# Side-chain edits to a minibinder against a Blautia DUF5071 domain-containing protein

Target, the DUF5071 domain-containing protein from Blautia: MEDIDMAIDIDTLYEMLDEGQPTEVQEEALREARKIKSLSVFMQPIEYGWSWENCAKVICEKTDEELNSYKYEMLEWLQDLNWPGAFLIMERLEKMDPQLLLNAAIYAVKQALLLKDNEWLGWMSYLIKNKKFYDALSEEKKYQKILKRYYEEYWGELEY

Starting minibinder, 84 residues: MSAYLKYLMRHYTPEQIAVRIVIYLVNRVEANKDNGSGVSPEEIVERARKRLRNNLKDSLSEEEFEELKESARELFDEFIKEVL

In silico complex, binder last:
């Protein structure tokens, strides 16, 4: 029997996705994780923080269309760039179709302003490294200016 | 990890965090159902209770943890009843 029809439960999957597991265990977990249709379980699973890096790897393999319903959860992952998986998620968002991401990103910026969360604004500003995303913000000049200011503070001079 | 829950506690009320936790657990219930694992919703909740207590002992007072647990349990039971 090469394949077992026993389904792995999601909590066991998180334990196997833990970065501390042997490489072969993590690779088996990634194979199982790719079979799961609902991506919601990979969005920062609470109490399984050491699984987040591998959860992010699964998320980053998905298409823009597959990720369309999870854009805000991915933006929330940037609240602290030291969180496992956050850098992978940030780079995945930067490569996303700007027209798909635009409204969720503006909403996230509004939330960060309400919370006075300057670090979240700083990390999210990375998205304007994508020139098409920066240009899409021209219809929302207030938020374009805010993100440019935070980008220059956190990431350095903006150059295309 | 405790840094994420500290972030939530800084920005949200215990009730709001309980709602967020319930959504995570419902998503696990749905994924386990779709995957065919056979694990019960009650087992999923019990595992979450144990893990949250173990991972957060230094981050929450006993009273804060009990309040969060009760809020999450009541919301989860009500939501699962409507889904099932």
């Amino acid at each position: 029997m090469e394949d077992i029809d026993m389904a792995i439960d999601i909590d066991t999957l998180y334990e196997m996705l833990d970065e501390g597991q042997p490489t072969e265990v993590q690779e088996e977990a990634l194979r199982e994780a790719r079979k799961i249709k609902s991506l919601s379980v990979f969005m920062q699973p609470i109490e399984y923080g050491w699984s987040w890096e591998n959860c992010a790897k699964v998320i980053c393999e998905k298409t823009d269309e597959e990720l369309n319903s999870y854009k805000y959860e991915m933006l929330e992952w940037l609240q602290d760039l030291n969180w496992p998986g956050a850098f992978l998620i940030m780079e995945r968002l930067e490569k996303m179709d700007p027209q798909l991401l635009l409204n969720a990103a503006i909403y996230a910026v509004k939330q960060a302003l309400l919370l006075k969360d300057n670090e979240w604004l700083g990390w999210m500003s990375y998205l304007i490294k994508n020139k098409k995303f920066y240009d899409a913000l021209s219809e929302e000049k207030k938020y374009q200016k805010i993100l440019k200011r935070y980008y220059e503070e956190y990431w350095g001079e903006l150059e295309y | 990890m405790s840094a994420y829950l500290k972030y939530l506690m800084r920005h949200y009320t215990p009730e709001q965090i309980a709602v967020r936790i319930v959504i995570y657990l419902v998503n696990r219930v749905e994924a386990n159902k779709d995957n065919g694992s056979g694990v019960s919703p009650e087992e999923i909740v019990e595992r979450a209770r144990k893990r949250l207590r173990n991972n957060l002992k230094d981050s929450l007072s006993e009273e804060e943890f009990e309040e969060l647990k009760e809020s999450a349990r009541e919301l989860f039971d009500e939501f699962i009843k409507e889904v099932l």

Binder helix 1 lies against target Ile46, Trp52 and Trp83. Helix 2 runs past the target loop spanning Met43 to Tyr48 and, with helix 3, presents arginines to acidic target Asp9, Asp11, Glu47 and Glu76. All structures and outcomes here are computed predictions, untested by experiment. Each variant is built on and compared with the best design so far, called the template. Residues belong to the binder unless marked as the target's.

1. In silico, the A3W+R28L variant's affinity is on par with the template's. In helix 1, Ala3 only grazes target Trp83, whereas Trp3 rests against target Gly49, Trp52, Trp83 and Pro84. In helix 2, Leu28 contacts target Ile10 but gives up arginine's salt bridges to target Asp11 and Glu47. A gain and a loss may cancel, and neither edit is kept.

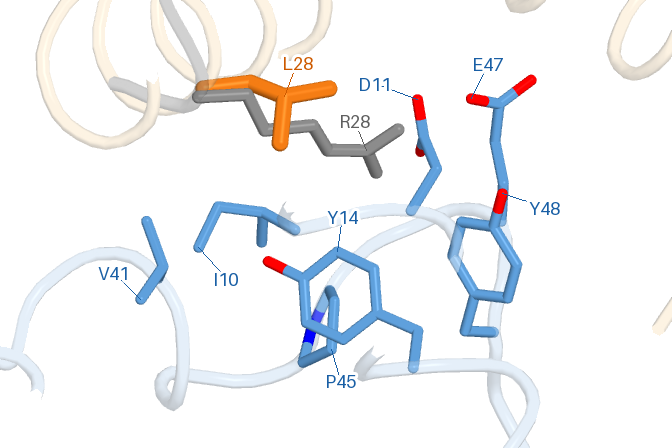
R28L near target Ile10, Asp11 and Glu47, with the old side chain gray, the new one orange and target residues blue. The close-ups each come from a single predicted structure, whose polar contacts are dashed; the description keeps to bonds found in a majority of the models.

2. When A48T is introduced, the predicted complex is weaker. Alanine and threonine at this helix 3 position both make only marginal contact with target Glu47. Arg47 stops packing against target Asp11, but the contacts offer no clear explanation.

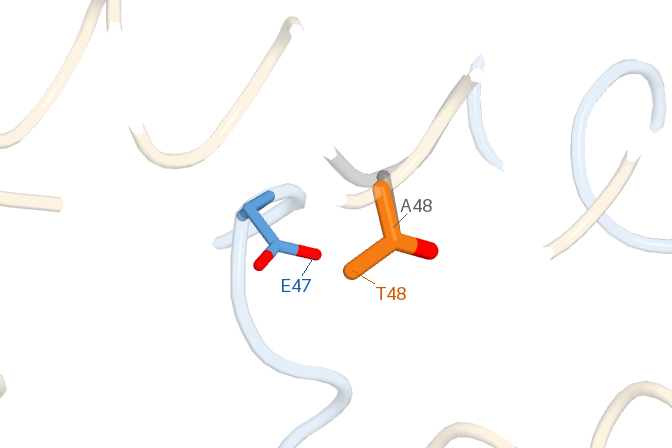
A48T beside target Glu47.

3. Relative to the template, I21Q seems to disfavor complex formation in the model. Ile21 in helix 2 skims target Ile46, while Gln21 hydrogen-bonds to target Glu47, and Arg28 loses contact with target Tyr48. The new bond may not repay the cost of removing water from the amide.

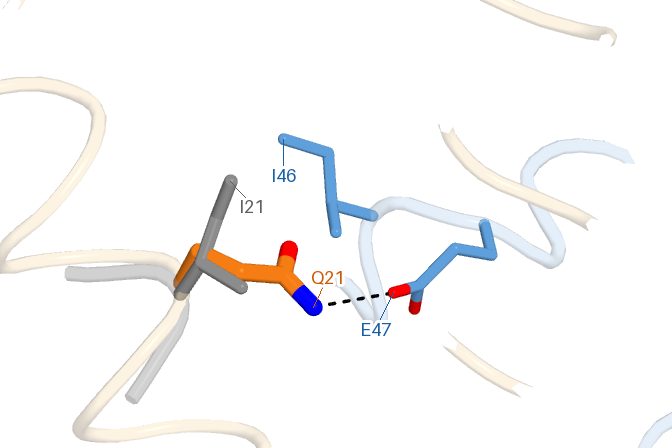
I21Q with target Ile46 and Glu47.

4. H11V+R28W, compared with the template, is predicted to reduce affinity sharply. Val11 in helix 1 retains histidine's contact with target Leu115. Trp28 meets target Ile10 and hydrogen-bonds to target Tyr14, but forfeits the salt bridges to target Asp11 and Glu47. Losing charge beside these acids plausibly contributes, although neither edit is isolated.

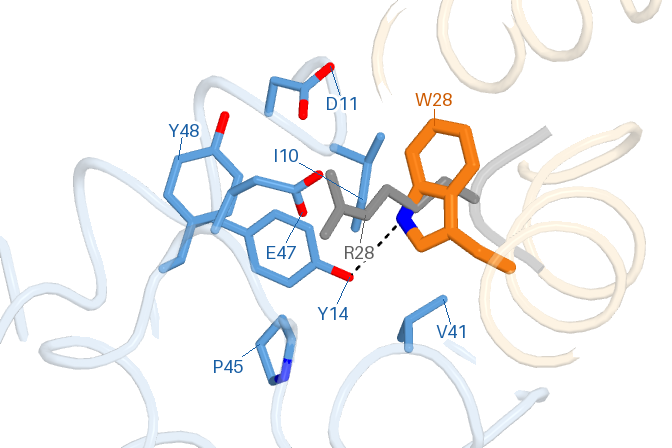
R28W among target Ile10, Asp11, Tyr14 and Glu47.

5. Modelled engagement of the target by the Y24Q variant intensifies. Tyr24 in helix 2 hydrogen-bonds to the backbone of target Gln44, whereas Gln24 bonds to the backbone of target Met43, Gln44 and Ile46 and still lies against the last of these. Its amide, both donor and acceptor, probably matches this loop better than a phenol does. Although Arg47 loses its salt bridge to target Asp11, this variant becomes the template.

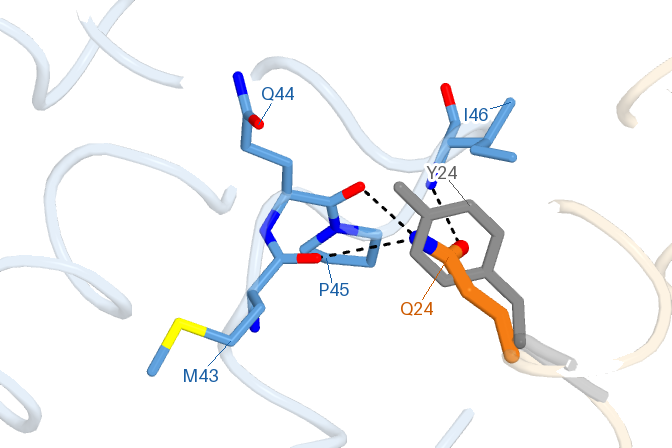
Y24Q against target Met43, Gln44, Pro45 and Ile46.

6. The Y7I variant's computed affinity declines relative to the template. Tyr7 in helix 1 rests on target Trp83 and hydrogen-bonds to target Gln79 and Asp117. Ile7 offers only nonpolar contact, with target Trp52 and Trp83. Arg10 and His11 pick up target Asp117, apparently without making good the loss.

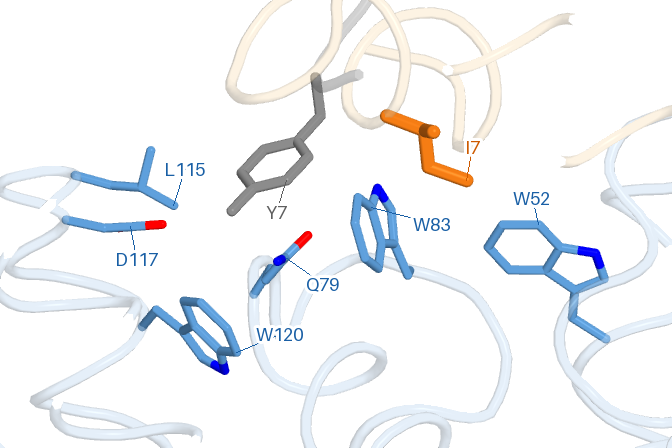
Y7I among target Trp52, Gln79, Trp83 and Asp117.

7. When H11Y is introduced, the predicted strength of the complex is essentially no different. Tyr11 keeps histidine's contact with target Leu115 and also reaches target Asp117, which seems to add little. The template stands.

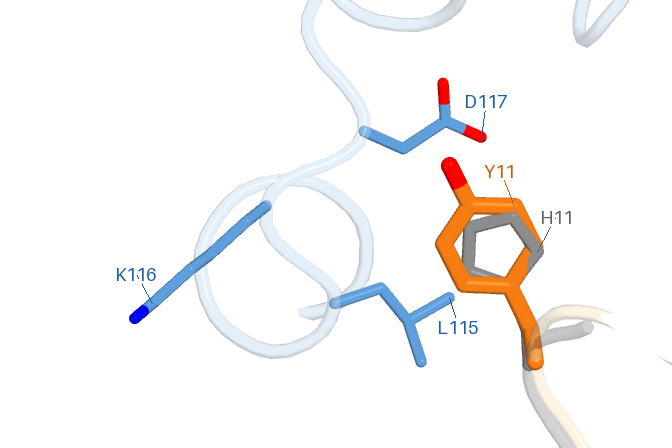
H11Y near target Leu115 and Asp117.

8. Relative to the template, H11Y+S37T seems to leave modelled complex formation unaffected. Tyr11 again reaches target Asp117. In the loop after helix 2, Thr37 adds target Ala7 to serine's contact with target Asp9. Neither addition brings a new hydrogen bond, and neither edit is retained.

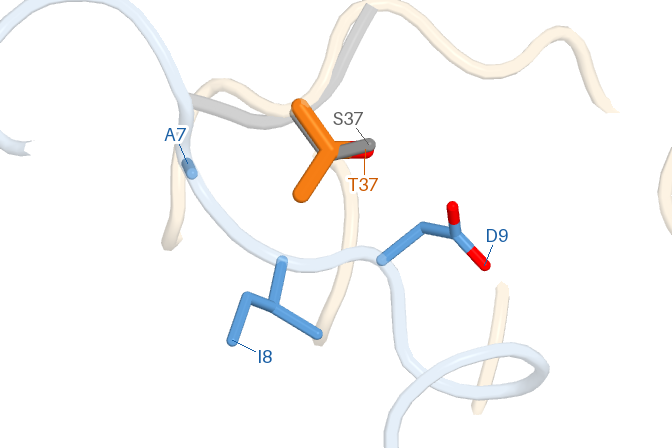
S37T beside target Ala7, Ile8 and Asp9.

9. I21T+A48Y is predicted to reduce affinity compared with the template. Ile21 packs against target Ile46 in the current template, but the smaller Thr21 hardly reaches it. Tyr48 makes fuller contact with target Glu47 than alanine does, while Leu52 loses its own contact there. Either loss could matter.

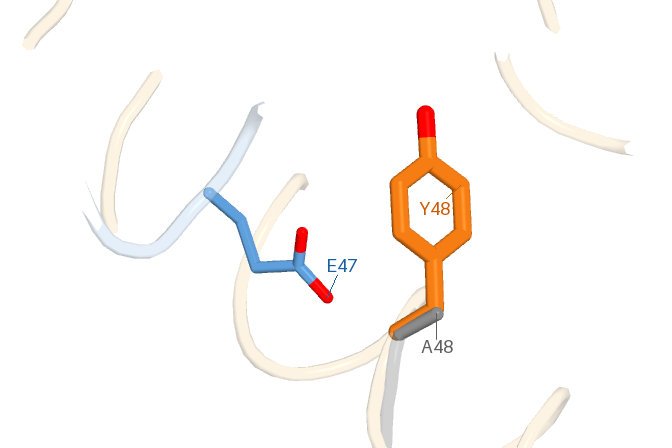
A48Y beside target Glu47.

10. Predicted engagement of the target by the Y4R+R51L variant wanes. In helix 1, Arg4 keeps tyrosine's contacts with target Trp52 and Trp83, but exchanges target Ile46 for a hydrogen bond to target Gln44 and a salt bridge to target Glu76. In helix 3, Leu51 still touches target Glu47 and Tyr48 but cannot make arginine's hydrogen bond to the target Glu47 backbone. That loss may contribute, though the edits are not separated.

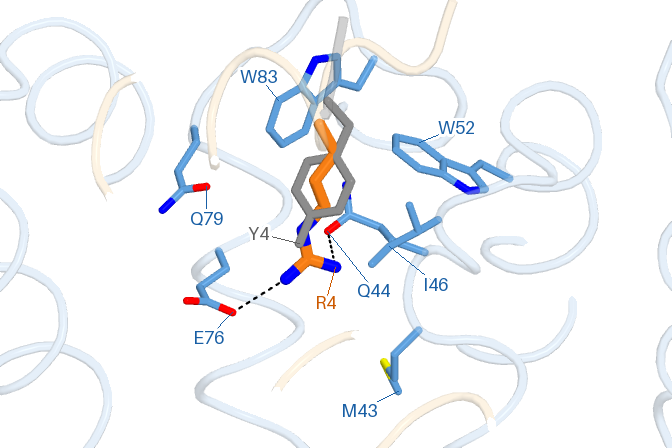
Y4R among target Gln44, Ile46, Trp52, Glu76 and Trp83.

11. In silico, the A3P+S71A variant's affinity roughly matches the template's. Pro3, like alanine, merely brushes target Trp83, and position 71 in helix 4 has no consistent target contact with either side chain. The template is unchanged.

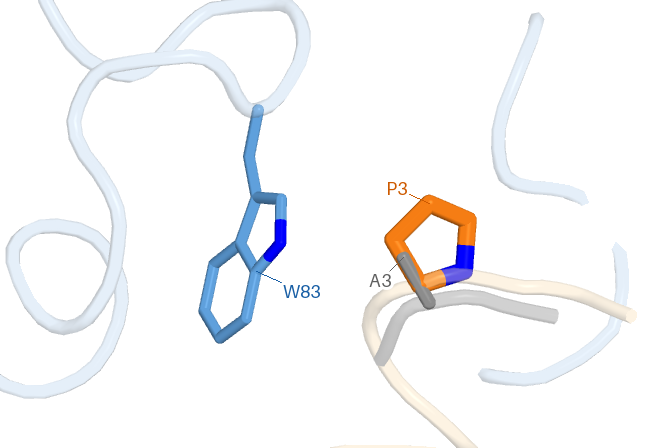
A3P next to target Trp83.

12. When I21G+Q24I is introduced, the predicted complex is much weaker. Gly21 abandons isoleucine's contact with target Ile46. Ile24 still touches that residue, but its side chain cannot form glutamine's hydrogen bonds to the target backbone. Both edits remove interactions with the same loop, which may explain the size of the drop.

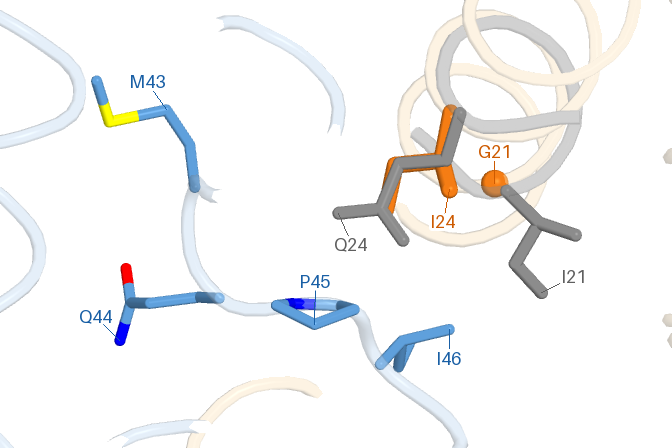
I21G+Q24I against target Met43, Gln44, Pro45 and Ile46.

13. Relative to the template, R28Q+R47V is expected to disfavor complex formation. Gln28 stays against target Tyr14 but loses the salt bridges to target Asp11 and Glu47, and Val47 in helix 3 loses the one to target Asp9. Poorer charge complementarity is the likely cause, with each edit's share unknown.

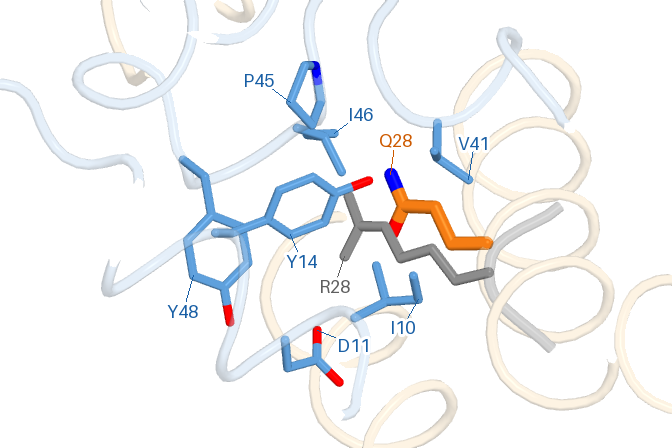
R28Q near target Ile10, Asp11 and Tyr14.

14. Y4K, compared with the template, is predicted to preserve affinity. Lys4 gives up tyrosine's contact with target Ile46 but still lies against target Trp52 and Trp83, adding hydrogen bonds to target Gln44 and Gln79 and a salt bridge to target Glu76. The trade appears even and is not kept. It also hints that R51L is the costly edit in variant 10, although lysine and arginine need not behave alike.

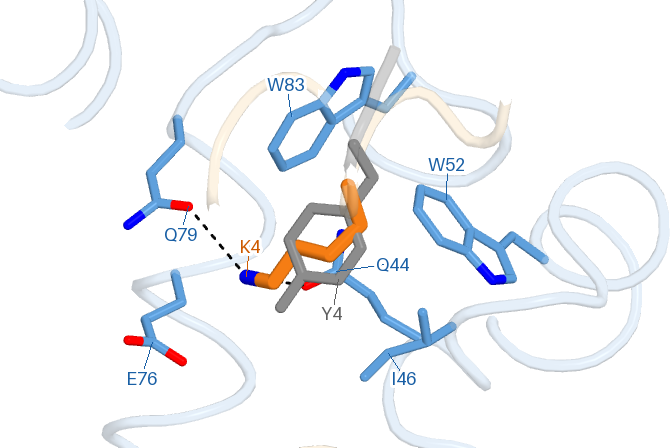
Y4K among target Gln44, Trp52, Glu76, Gln79 and Trp83.

15. Computed engagement of the target by the Y7R variant weakens. Arg7 forms salt bridges with target Asp117 and Glu119, bonds to the backbone of target Gln79 and still touches target Trp83, while Leu52 parts from target Glu47. Together with Y7I, this suggests that tyrosine's ring and hydroxyl suit the site better than either charge or aliphatic bulk.

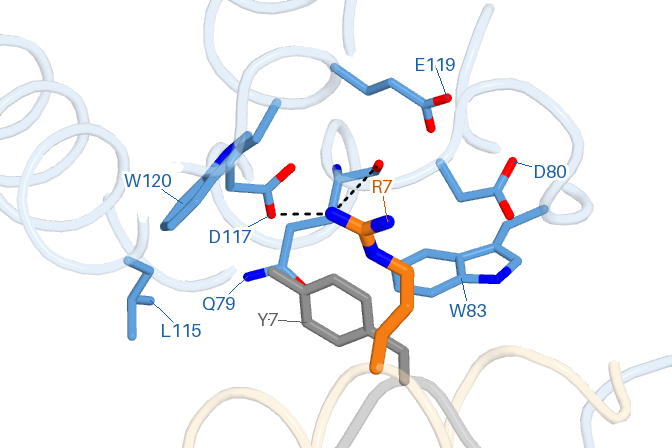
Y7R among target Gln79, Trp83, Asp117 and Glu119.

16. In silico, the S37R variant's affinity falls below the template's. Ser37 touches only target Asp9, whereas Arg37 extends along target Ala7, Ile8 and Asp9 without forming a salt bridge. The broader contact does not explain the decline.

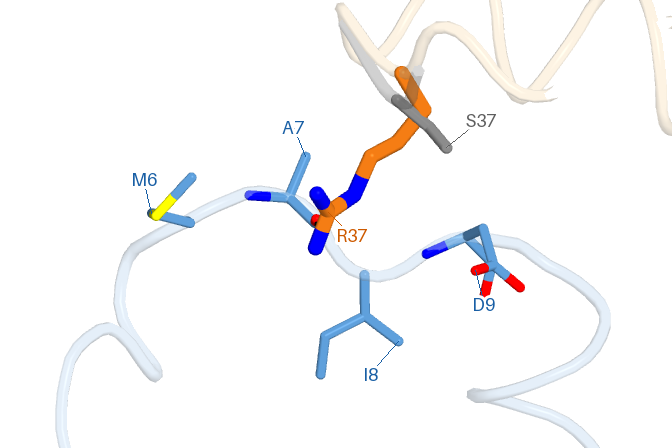
S37R along target Ala7, Ile8 and Asp9.

17. With L52M, the modelled complex is weaker. Leu52 in helix 3 sits against target Glu47, while Met52 only grazes target Ile46. Branched leucine may fit this loop better, even though the variant restores the salt bridge from Arg47 to target Asp11.

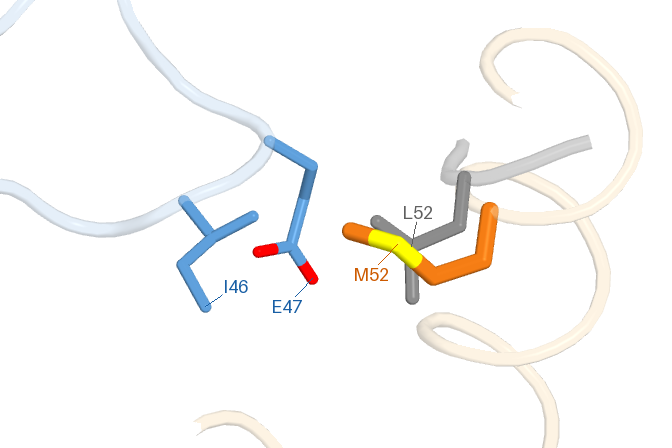
L52M near target Ile46 and Glu47.

18. Relative to the template, A3P+N55Q is predicted to favor complex formation. Pro3 now settles against target Trp83. In helix 3, Asn55 scarcely reaches target Glu47, but Gln55, one methylene longer, lies against it and hydrogen-bonds to its backbone. Asn35 also regains a hydrogen bond to the backbone of target Ile8. The neutral result for A3P+S71A points toward N55Q, but that edit is never tested alone. Both edits are kept.

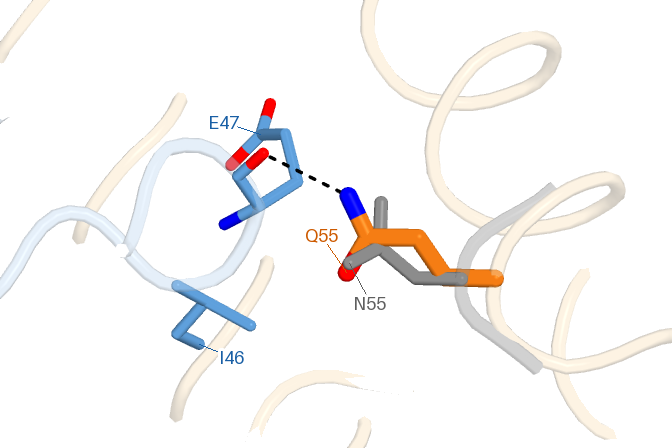
N55Q near target Ile46 and Glu47.

The best design overall is A3P+Y24Q+N55Q. It is predicted to bind far better than the starting design, and its interface is modelled with confidence.

Final sequence: MSPYLKYLMRHYTPEQIAVRIVIQLVNRVEANKDNGSGVSPEEIVERARKRLRNQLKDSLSEEEFEELKESARELFDEFIKEVL

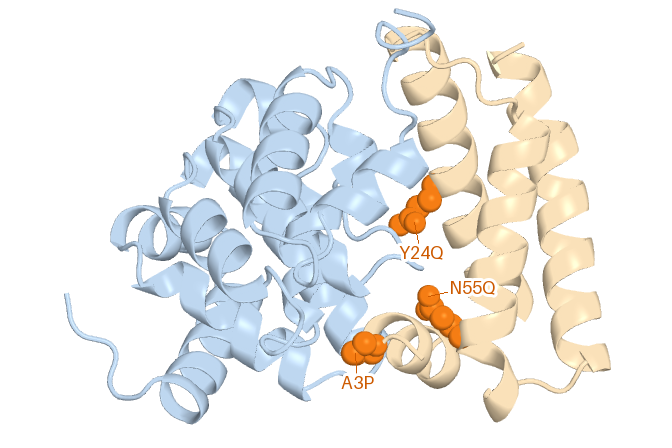
The final complex, with the target pale blue, the binder pale orange and the side chains of Pro3, Gln24 and Gln55 as orange spheres.

The predictions favor a binder that hydrogen-bonds to the backbone of the target loop from Met43 to Glu47. Glutamine at position 24 is the clearest case, with probable support from Gln55 and Arg51, while nonpolar Ile21 and Leu52 pack against the same loop. Near target Trp83, position 7 does best as tyrosine, position 4 accepts tyrosine or lysine, and position 3 accommodates proline. Arginines at positions 28 and 47 appear to suit target Asp9, Asp11 and Glu47, although that evidence comes from paired edits.

The predictions argue against polar or very small residues at position 21, a nonpolar residue at 24, larger replacements for Ala48, arginine at 37, methionine at 52, and stripping positive charge from the face that meets the target's acids. Extra contact alone, as at positions 11 and 37, brings no predicted gain.